The starting design was a 125-residue nanobody modelled against a glutaredoxin domain-containing protein.

Target sequence: MEGVVGIKLFGHKDCHKTKIYQSYLKEKGIEFDFLDVHEDDAAADELRSLYTTGKLNFPTILVGTKKLRNPKFKDLDKWLEASIK

Starting nanobody: EVQLLESGGGEVQPGGSLRLSCAASGFTLRLYLMSWYRQAPGKQREWVSTIDFFKRTRYAESVKGRFTISRDNAKNTLYLQMSSLRAEDTAVYYCAKTVLIGPGFSPDVSSVDYWGQGTLVTVKP

Structure prediction before any mutation:
Amino acid sequence: MEGVVGIKLFGHKDCHKTKIYQSYLKEKGIEFDFLDVHEDDAAADELRSLYTTGKLNFPTILVGTKKLRNPKFKDLDKWLEASIK
Amino acid sequence: EVQLLESGGGEVQPGGSLRLSCAASGFTLRLYLMSWYRQAPGKQREWVSTIDFFKRTRYAESVKGRFTISRDNAKNTLYLQMSSLRAEDTAVYYCAKTVLIGPGFSPDVSSVDYWGQGTLVTVKP
Repeated sequence: MEGVVGIKLFGHKDCHKTKIYQSYLKEKGIEFDFLDVHEDDAAADELRSLYTTGKLNFPTILVGTKKLRNPKFKDLDKWLEASIK
Repeated sequence: EVQLLESGGGEVQPGGSLRLSCAASGFTLRLYLMSWYRQAPGKQREWVSTIDFFKRTRYAESVKGRFTISRDNAKNTLYLQMSSLRAEDTAVYYCAKTVLIGPGFSPDVSSVDYWGQGTLVTVKP
């Protein structure tokens, strides 16, 4: 647990792409905070604050401080690997 | 097609050591949650050890301090180094590609997507 950056997935439980990312992270054995922007106003506010437009751009994955909007799996893997010290 | 092929099993005296290998094909092993399970005759398969994408390792209490899980990314191969072997370690050992199924880590056979064929380890009495 120590030395591993926090992973957040902003999405919506009925969103197909959100479900794909949830499964992908689980296959890697990666624990993450799932933040449903439709059911949780605080989650929506946090997501809006990540973008200068203030839009609910989901799914969004935070790898530590790195913001990834709807990333390709190759890109997600790259940033996950870079988060390992 | 995902395939997992274990090797390295055999007979060993108590206190001895063995290294099991699991050659993976059809996927890049380092990217996924990988586990070892074992099944003694007449018993249920039980979790032994797991390594995740971040190389974090976990062990069943019964093997902690005696077994080490690792991987070789260049060979796409998972390993289980077993030492201080005991009669109760006698089992067929299985490589498994697994997923997390709940909050936190909770190993269970229902989390296994793919099983290997198994390799027999016999620790003589």

Residues are numbered sequentially along each chain, without an antibody numbering scheme. The nanobody sat over the end of a target helix (Lys26 to Lys28) and the loop that follows (Gly29 to Phe32). Binder residues Leu31 and Leu33 in CDR1, Phe53 and Arg56 in CDR2, and Leu100 in CDR3 hydrogen-bonded to this segment. Binder Phe53 and Phe54 also lay against a second target helix around Leu80, where binder Arg30 formed a salt bridge with target Glu81.

All structures and effects described here were computed, and none was confirmed by experiment. Each variant was made from the best design up to that point, called the template.

## Variant 1: position 33

The predicted effect of glutamate in place of Leu33 was a large reduction in binding. This CDR1 leucine had rested on target Gly29 and shared a backbone hydrogen bond with target Glu27. The variant could not be placed reliably, but burying a carboxylate near Glu27 was plausibly unfavorable. The template was kept.

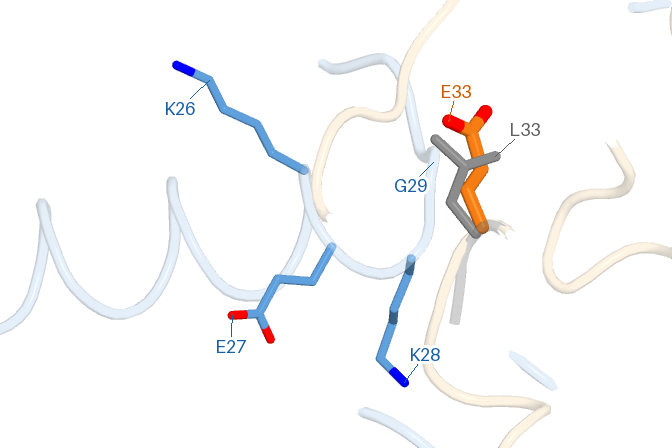
Glutamate (orange) in place of Leu33 (gray), overlaid on the template pose, with target Lys26 to Gly29 in blue. Here and below, any dashes link polar atoms that lie close in one sampled model; a bond that most other predictions lack is treated as absent in the text.

## Variant 2: position 54

For leucine in place of Phe54, the binding prediction was a gain. In CDR2, phenylalanine had touched target Val4, Ile30, Leu80 and Ile84, whereas leucine touched Ile30, Glu81 and Ile84. Binder Phe53 also reached target Asp77, and binder Arg56 reached target Val4, suggesting that the smaller side chain let the loop settle more closely. This variant became the template.

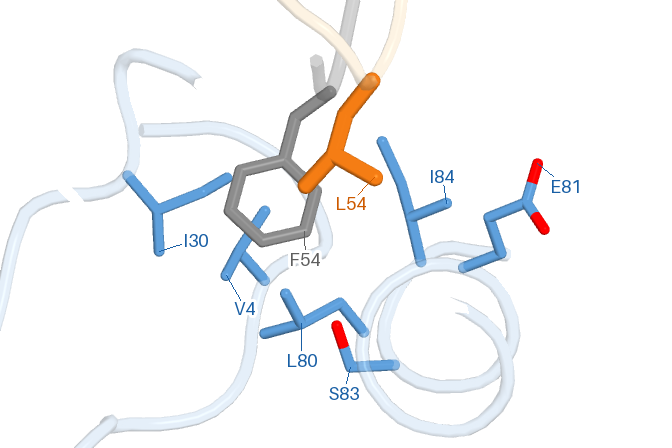
Leucine in place of Phe54, with target Val4, Ile30, Leu80, Glu81 and Ile84.

## Variant 3: position 52

The variant with asparagine in place of Asp52 was a better predicted binder than the template. Aspartate had only grazed target Lys28 and Gly29, while asparagine packed against Gly29 and hydrogen-bonded to its backbone, probably because an amide can donate a bond that a carboxylate cannot. Binder Arg56 exchanged its contacts with target Val4 and Gly29 for a salt bridge to Glu31, and binder Pro103 gained packing and a backbone bond with target Phe32. The mutation was carried forward.

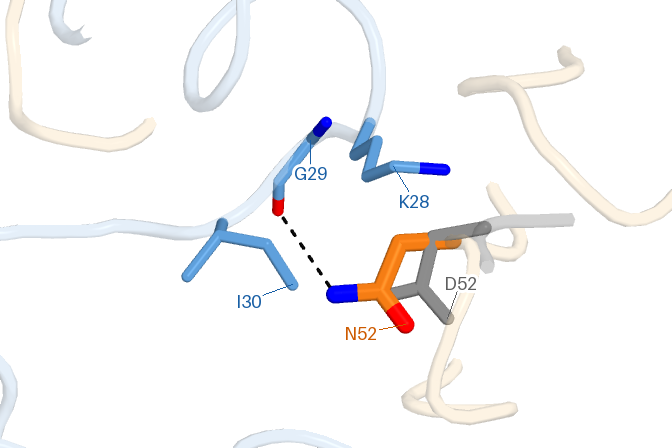
Asparagine in place of Asp52, with target Lys28, Gly29 and Ile30.

## Variant 4: positions 54 and 103

A binder carrying tryptophan in place of Leu54 and valine in place of Pro103 fell far below the template in modelled binding. In the template, Leu54 lay among target Ile30, Leu80, Glu81 and Ile84, and Pro103 against target Phe32. No dependable pose emerged. Tryptophan may have been too bulky, but the mutations were not separated, and neither was kept.

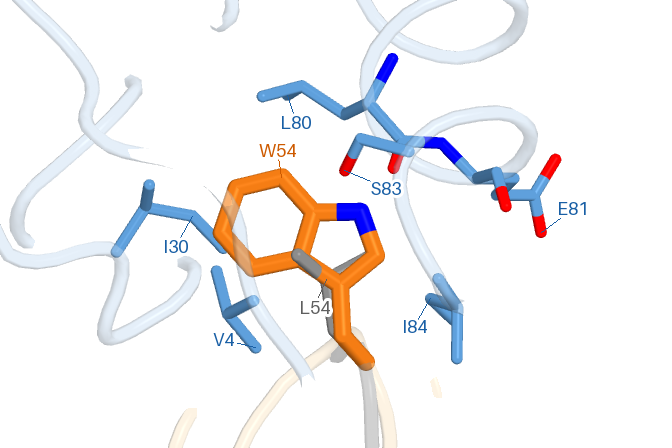
Tryptophan in place of Leu54, overlaid on the template pose, with target Ile30, Leu80, Glu81 and Ile84.

## Variant 5: positions 33 and 102

With glycine in place of Leu33 and threonine in place of Gly102, predicted affinity dropped sharply. Gly33 made backbone bonds to target Glu27 and Lys28 but lacked leucine's packing on Gly29. Gly102 had brushed target Lys26, and threonine found no stable partner. Binder Leu100 lost its backbone bond to Lys26, and binder Arg30 its salt bridge. Either a cavity at 33 or a distorted CDR3 could have been responsible, and both mutations were dropped.

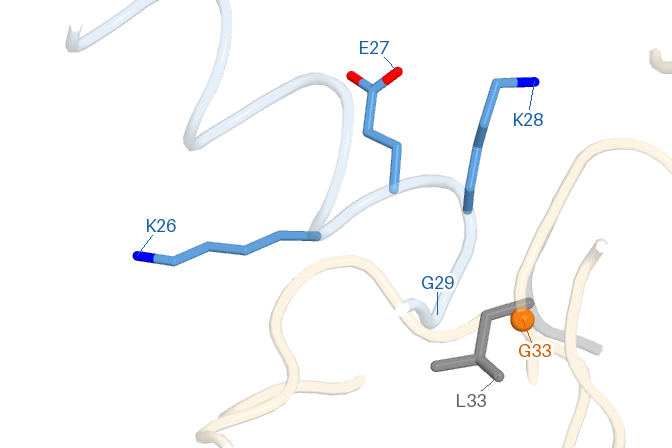
Glycine in place of Leu33, with target Lys26 to Gly29.

## Variant 6: position 103

Glycine in place of Pro103 left predicted binding about unchanged. The backbone bond to target Phe32 survived, although the ring's packing on that residue disappeared. Binder Val99 gained contact with target Lys26, and binder Phe105 stopped packing against target Glu31. The main chain thus appeared to matter more than the ring. The template retained proline.

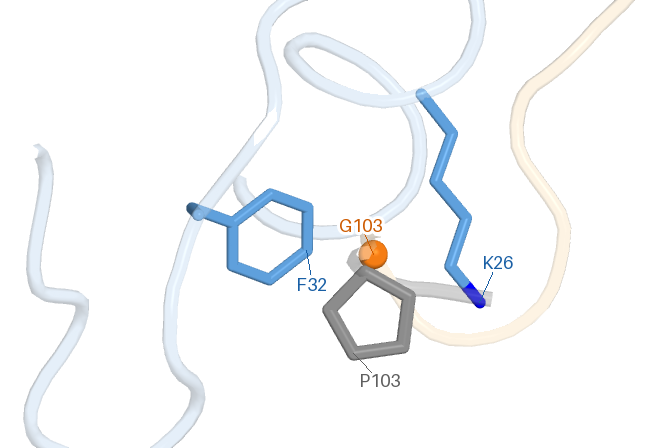
Glycine in place of Pro103, with target Lys26 and Phe32.

## Variant 7: position 100

Judged against the template, the effect of tyrosine in place of Leu100 was a large reduction in computed binding. Tyrosine preserved the backbone bond to target Lys26 and the packing on Lys26, Gly29 and Glu31, but missed Ile30. Binder Leu54 and Val99 lost some packing, and the bond from binder Pro103 to target Phe32 broke. The larger ring probably fitted poorly against the target loop, and leucine was retained.

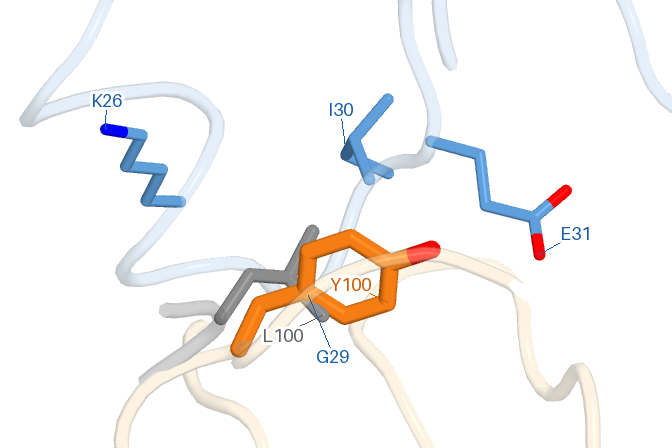
Tyrosine in place of Leu100, with target Lys26, Gly29, Ile30 and Glu31.

## Variant 8: positions 31 and 99

The binding prediction for tryptophan in place of Leu31 with aspartate in place of Val99 was a heavy loss. The backbone of binder Leu31 had bonded to target Lys28, and Val99 had leaned on target Glu27. The variant's placement was too uncertain to interpret. Added bulk in CDR1 and repulsion from Glu27 were both possible causes, and the template stood.

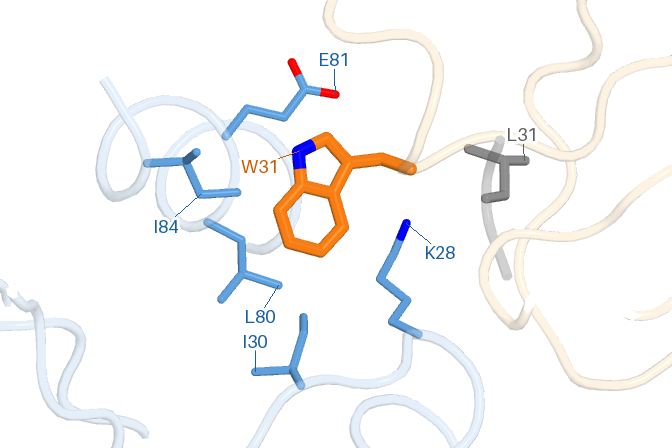
Tryptophan in place of Leu31, with target Lys28, Ile30, Leu80, Glu81 and Ile84.

## Variant 9: position 105

The variant with aspartate in place of Phe105 was predicted to be a far worse binder and was set aside. Phenylalanine had touched target Glu31, whereas aspartate held no consistent contact. Binder Arg58 lost its salt bridge to Glu31, and binder Pro103 left target Phe32. Because variant 6 had tolerated losing the Phe105 packing, the new negative charge near Glu31 seemed the likelier cause.

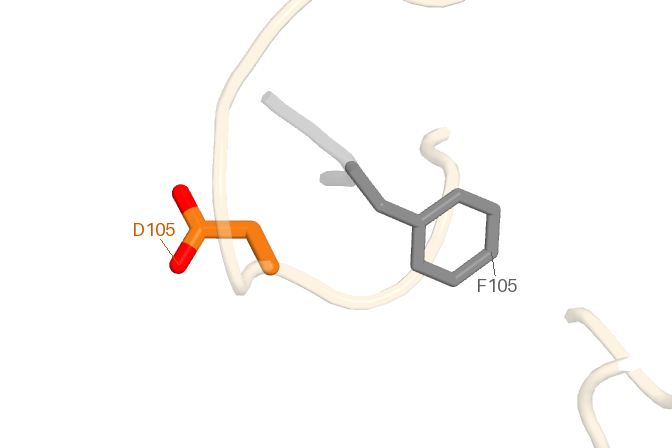
Aspartate in place of Phe105, with the template overlaid on the variant's pose and no target residue near enough to draw.

## Variant 10: positions 53 and 104

A binder carrying arginine in place of both Phe53 and Gly104 greatly underperformed the template in predicted binding. Arg53 formed salt bridges with target Asp77 and Glu81, and Arg104 formed one with target Asp33. However, Arg53 brought positive charge close to target Lys28, giving up phenylalanine's packing and backbone bond there. Binder Leu31, Tyr32 and Leu33 also lost contacts with that helix end. The new ion pairs apparently could not compensate, and the variant was discarded.

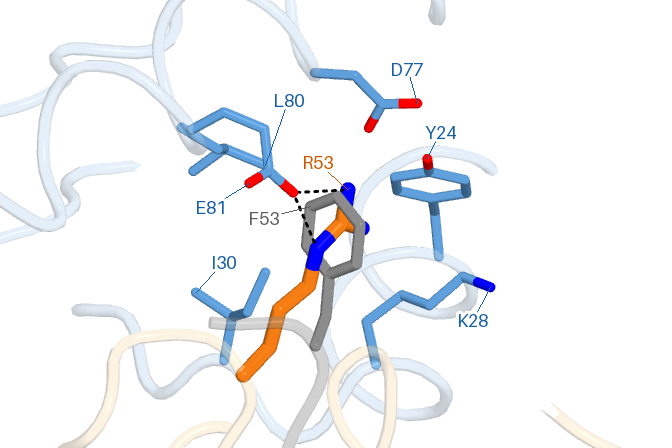
Arginine in place of Phe53, with target Lys28, Ile30, Asp77 and Glu81.

## Variant 11: positions 30 and 53

With tyrosine in place of Arg30 and arginine in place of Phe53, predicted affinity fell steeply. The mutations removed both the arginine that paired with target Glu81 and the ring lying among target Lys28, Asp77 and Glu81. Without a trustworthy model of the complex, their contributions could not be distinguished. The template was unchanged.

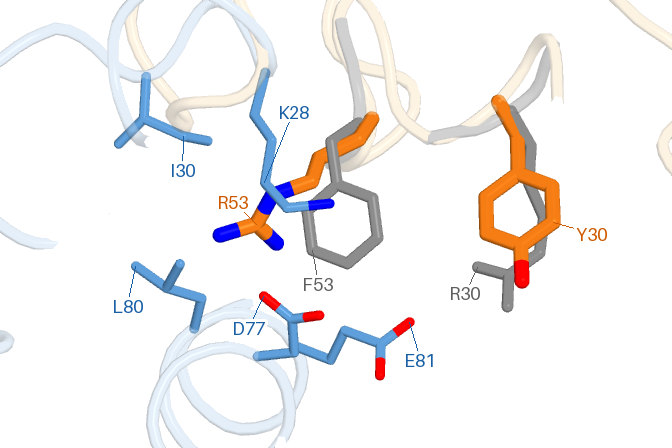
Tyrosine in place of Arg30 and arginine in place of Phe53, overlaid on the template pose, with target Lys28, Asp77 and Glu81.

## Variant 12: positions 103 and 104

Glycine in place of Pro103 together with arginine in place of Gly104 strengthened predicted binding. Gly104 had scarcely reached target Glu31, whereas arginine formed a salt bridge with target Asp33 and a hydrogen bond to the Phe32 backbone. Gly103 kept its own bond to Phe32, although binder Arg30 lost its salt bridge. Since Gly103 alone had been neutral, the gain was attributable to Arg104, at least beside this glycine. Both mutations entered the template.

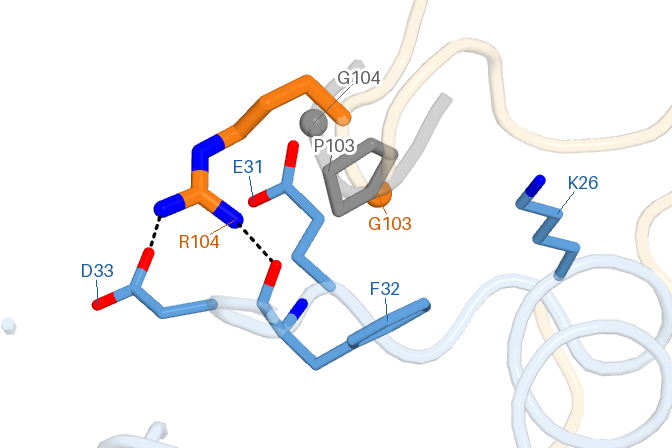
Glycine in place of Pro103 and arginine in place of Gly104, with target Glu31, Phe32 and Asp33.

## Variant 13: position 53

The modelled effect of arginine in place of Phe53, on its own, was a large reduction in binding. The pose shifted, and arginine left target Lys28 to hydrogen-bond with Ser83 and the Leu80 backbone. Binder Leu31, Leu33 and Asn52 lost their hydrogen bonds to the target. The ring seemed to hold CDR1 and CDR2 in register, which could also explain variants 10 and 11. Phenylalanine was kept.

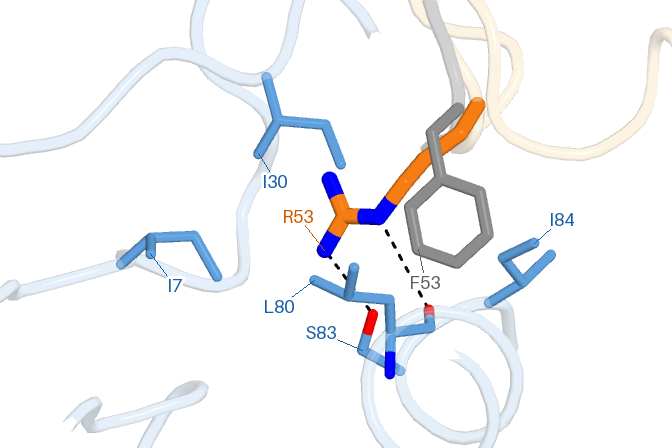
Arginine in place of Phe53, with the template overlaid on the variant's pose beside target Ile30, Leu80, Ser83 and Ile84.

## Variant 14: position 100

For valine in place of Leu100, the binding prediction was a large loss. Valine maintained the backbone bond to target Lys26 and packed against Lys26 and Gly29, but no longer reached Ile30 or Glu31. Tyrosine had also missed Ile30, suggesting that this site needed leucine's particular length and shape. The template stood.

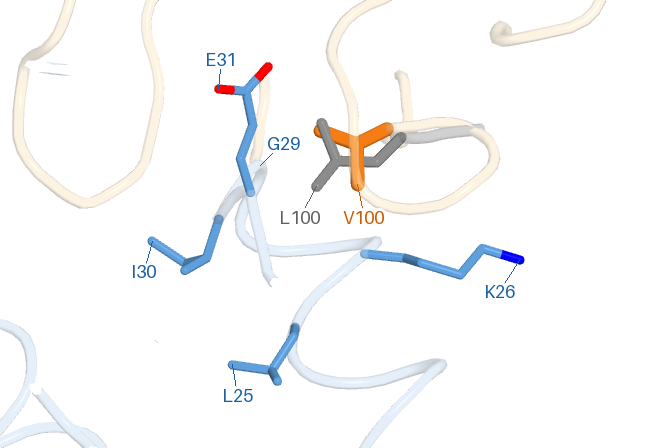
Valine in place of Leu100, with target Lys26, Gly29, Ile30 and Glu31.

## Variant 15: position 32

The variant with lysine in place of Tyr32 was predicted to bind about as well as the template. Packing on target Glu27 gave way to a salt bridge, and binder Arg30 paired again with target Glu81. Perhaps offsetting these gains, binder Leu31 lost its bond to target Lys28, and binder Asp113 approached the like-charged Glu27. The mutation was not adopted.

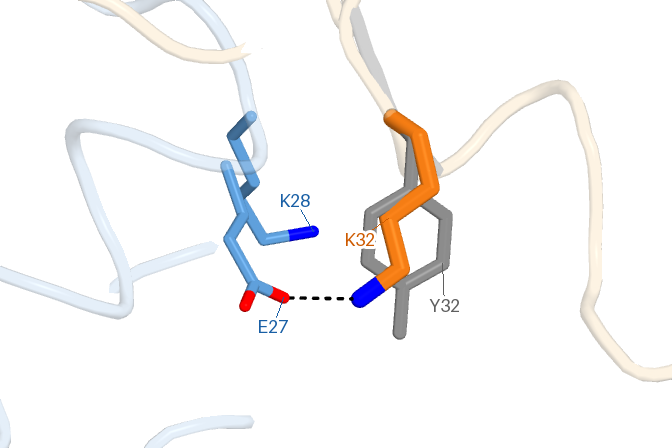
Lysine in place of Tyr32, with target Glu27 and Lys28.

## Variant 16: position 54

Methionine in place of Leu54 greatly weakened predicted binding. It still touched target Ile30 and Ile84 but lost Leu80 and Glu81, and binder Val99 parted from target Lys26. A flexible, unbranched chain probably filled this patch less well than leucine, which was retained.

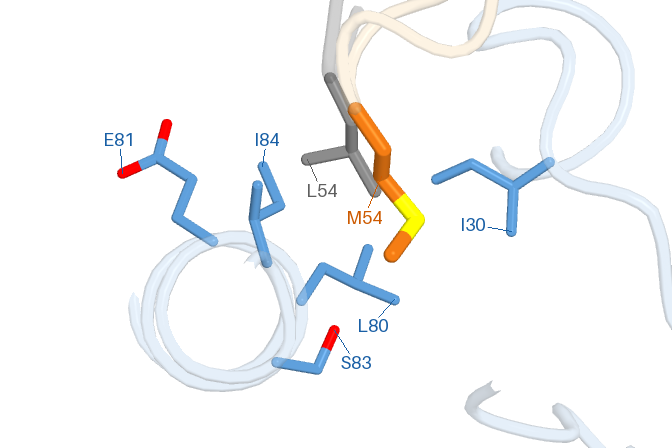
Methionine in place of Leu54, with target Ile30, Leu80, Glu81 and Ile84.

## Final design and target preferences

Variant 12 was the best design overall and ranked far above the start, with a moderately confident predicted interface. It carried the substitutions Asn52, Leu54, Gly103 and Arg104.

Final nanobody: EVQLLESGGGEVQPGGSLRLSCAASGFTLRLYLMSWYRQAPGKQREWVSTINFLKRTRYAESVKGRFTISRDNAKNTLYLQMSSLRAEDTAVYYCAKTVLIGGRFSPDVSSVDYWGQGTLVTVKP

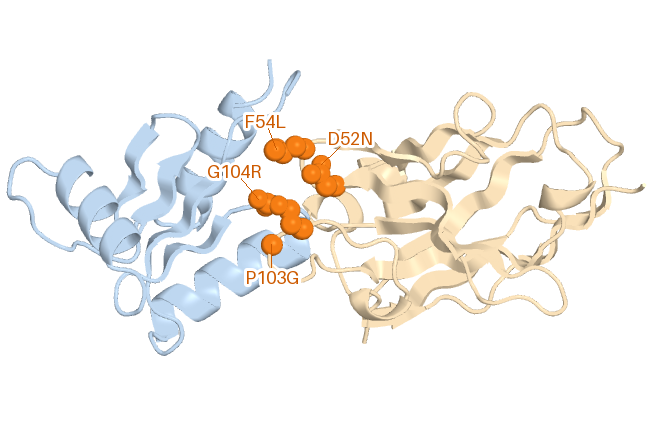
The final complex, with the target in pale blue, the binder in pale orange and the side chains that differ from the start as orange spheres.

The predictions favored a binder that followed the target from Lys26 to Phe32 with hydrogen bonds, using its backbone at positions 31, 33, 53, 100 and 103 and an amide side chain at 52. Closely fitted nonpolar residues supported these bonds: phenylalanine at 53 against target Lys28 and Ile30, leucine at 54 between target Ile30 and the Leu80 helix, and leucines at 33 and 100 over target Gly29. Positive charge suited the acidic edge of the site, where binder Arg56 and Arg58 met target Glu31 and binder Arg104 met target Asp33. Binder positions 32 and 103 tolerated lysine and glycine, respectively.

The predictions disfavored acidic residues at binder positions 33 and 105, arginine at 53, and every tested alternative to leucine at 54 and 100. An added salt bridge accompanied a predicted gain only where the backbone pairing and central packing stayed intact.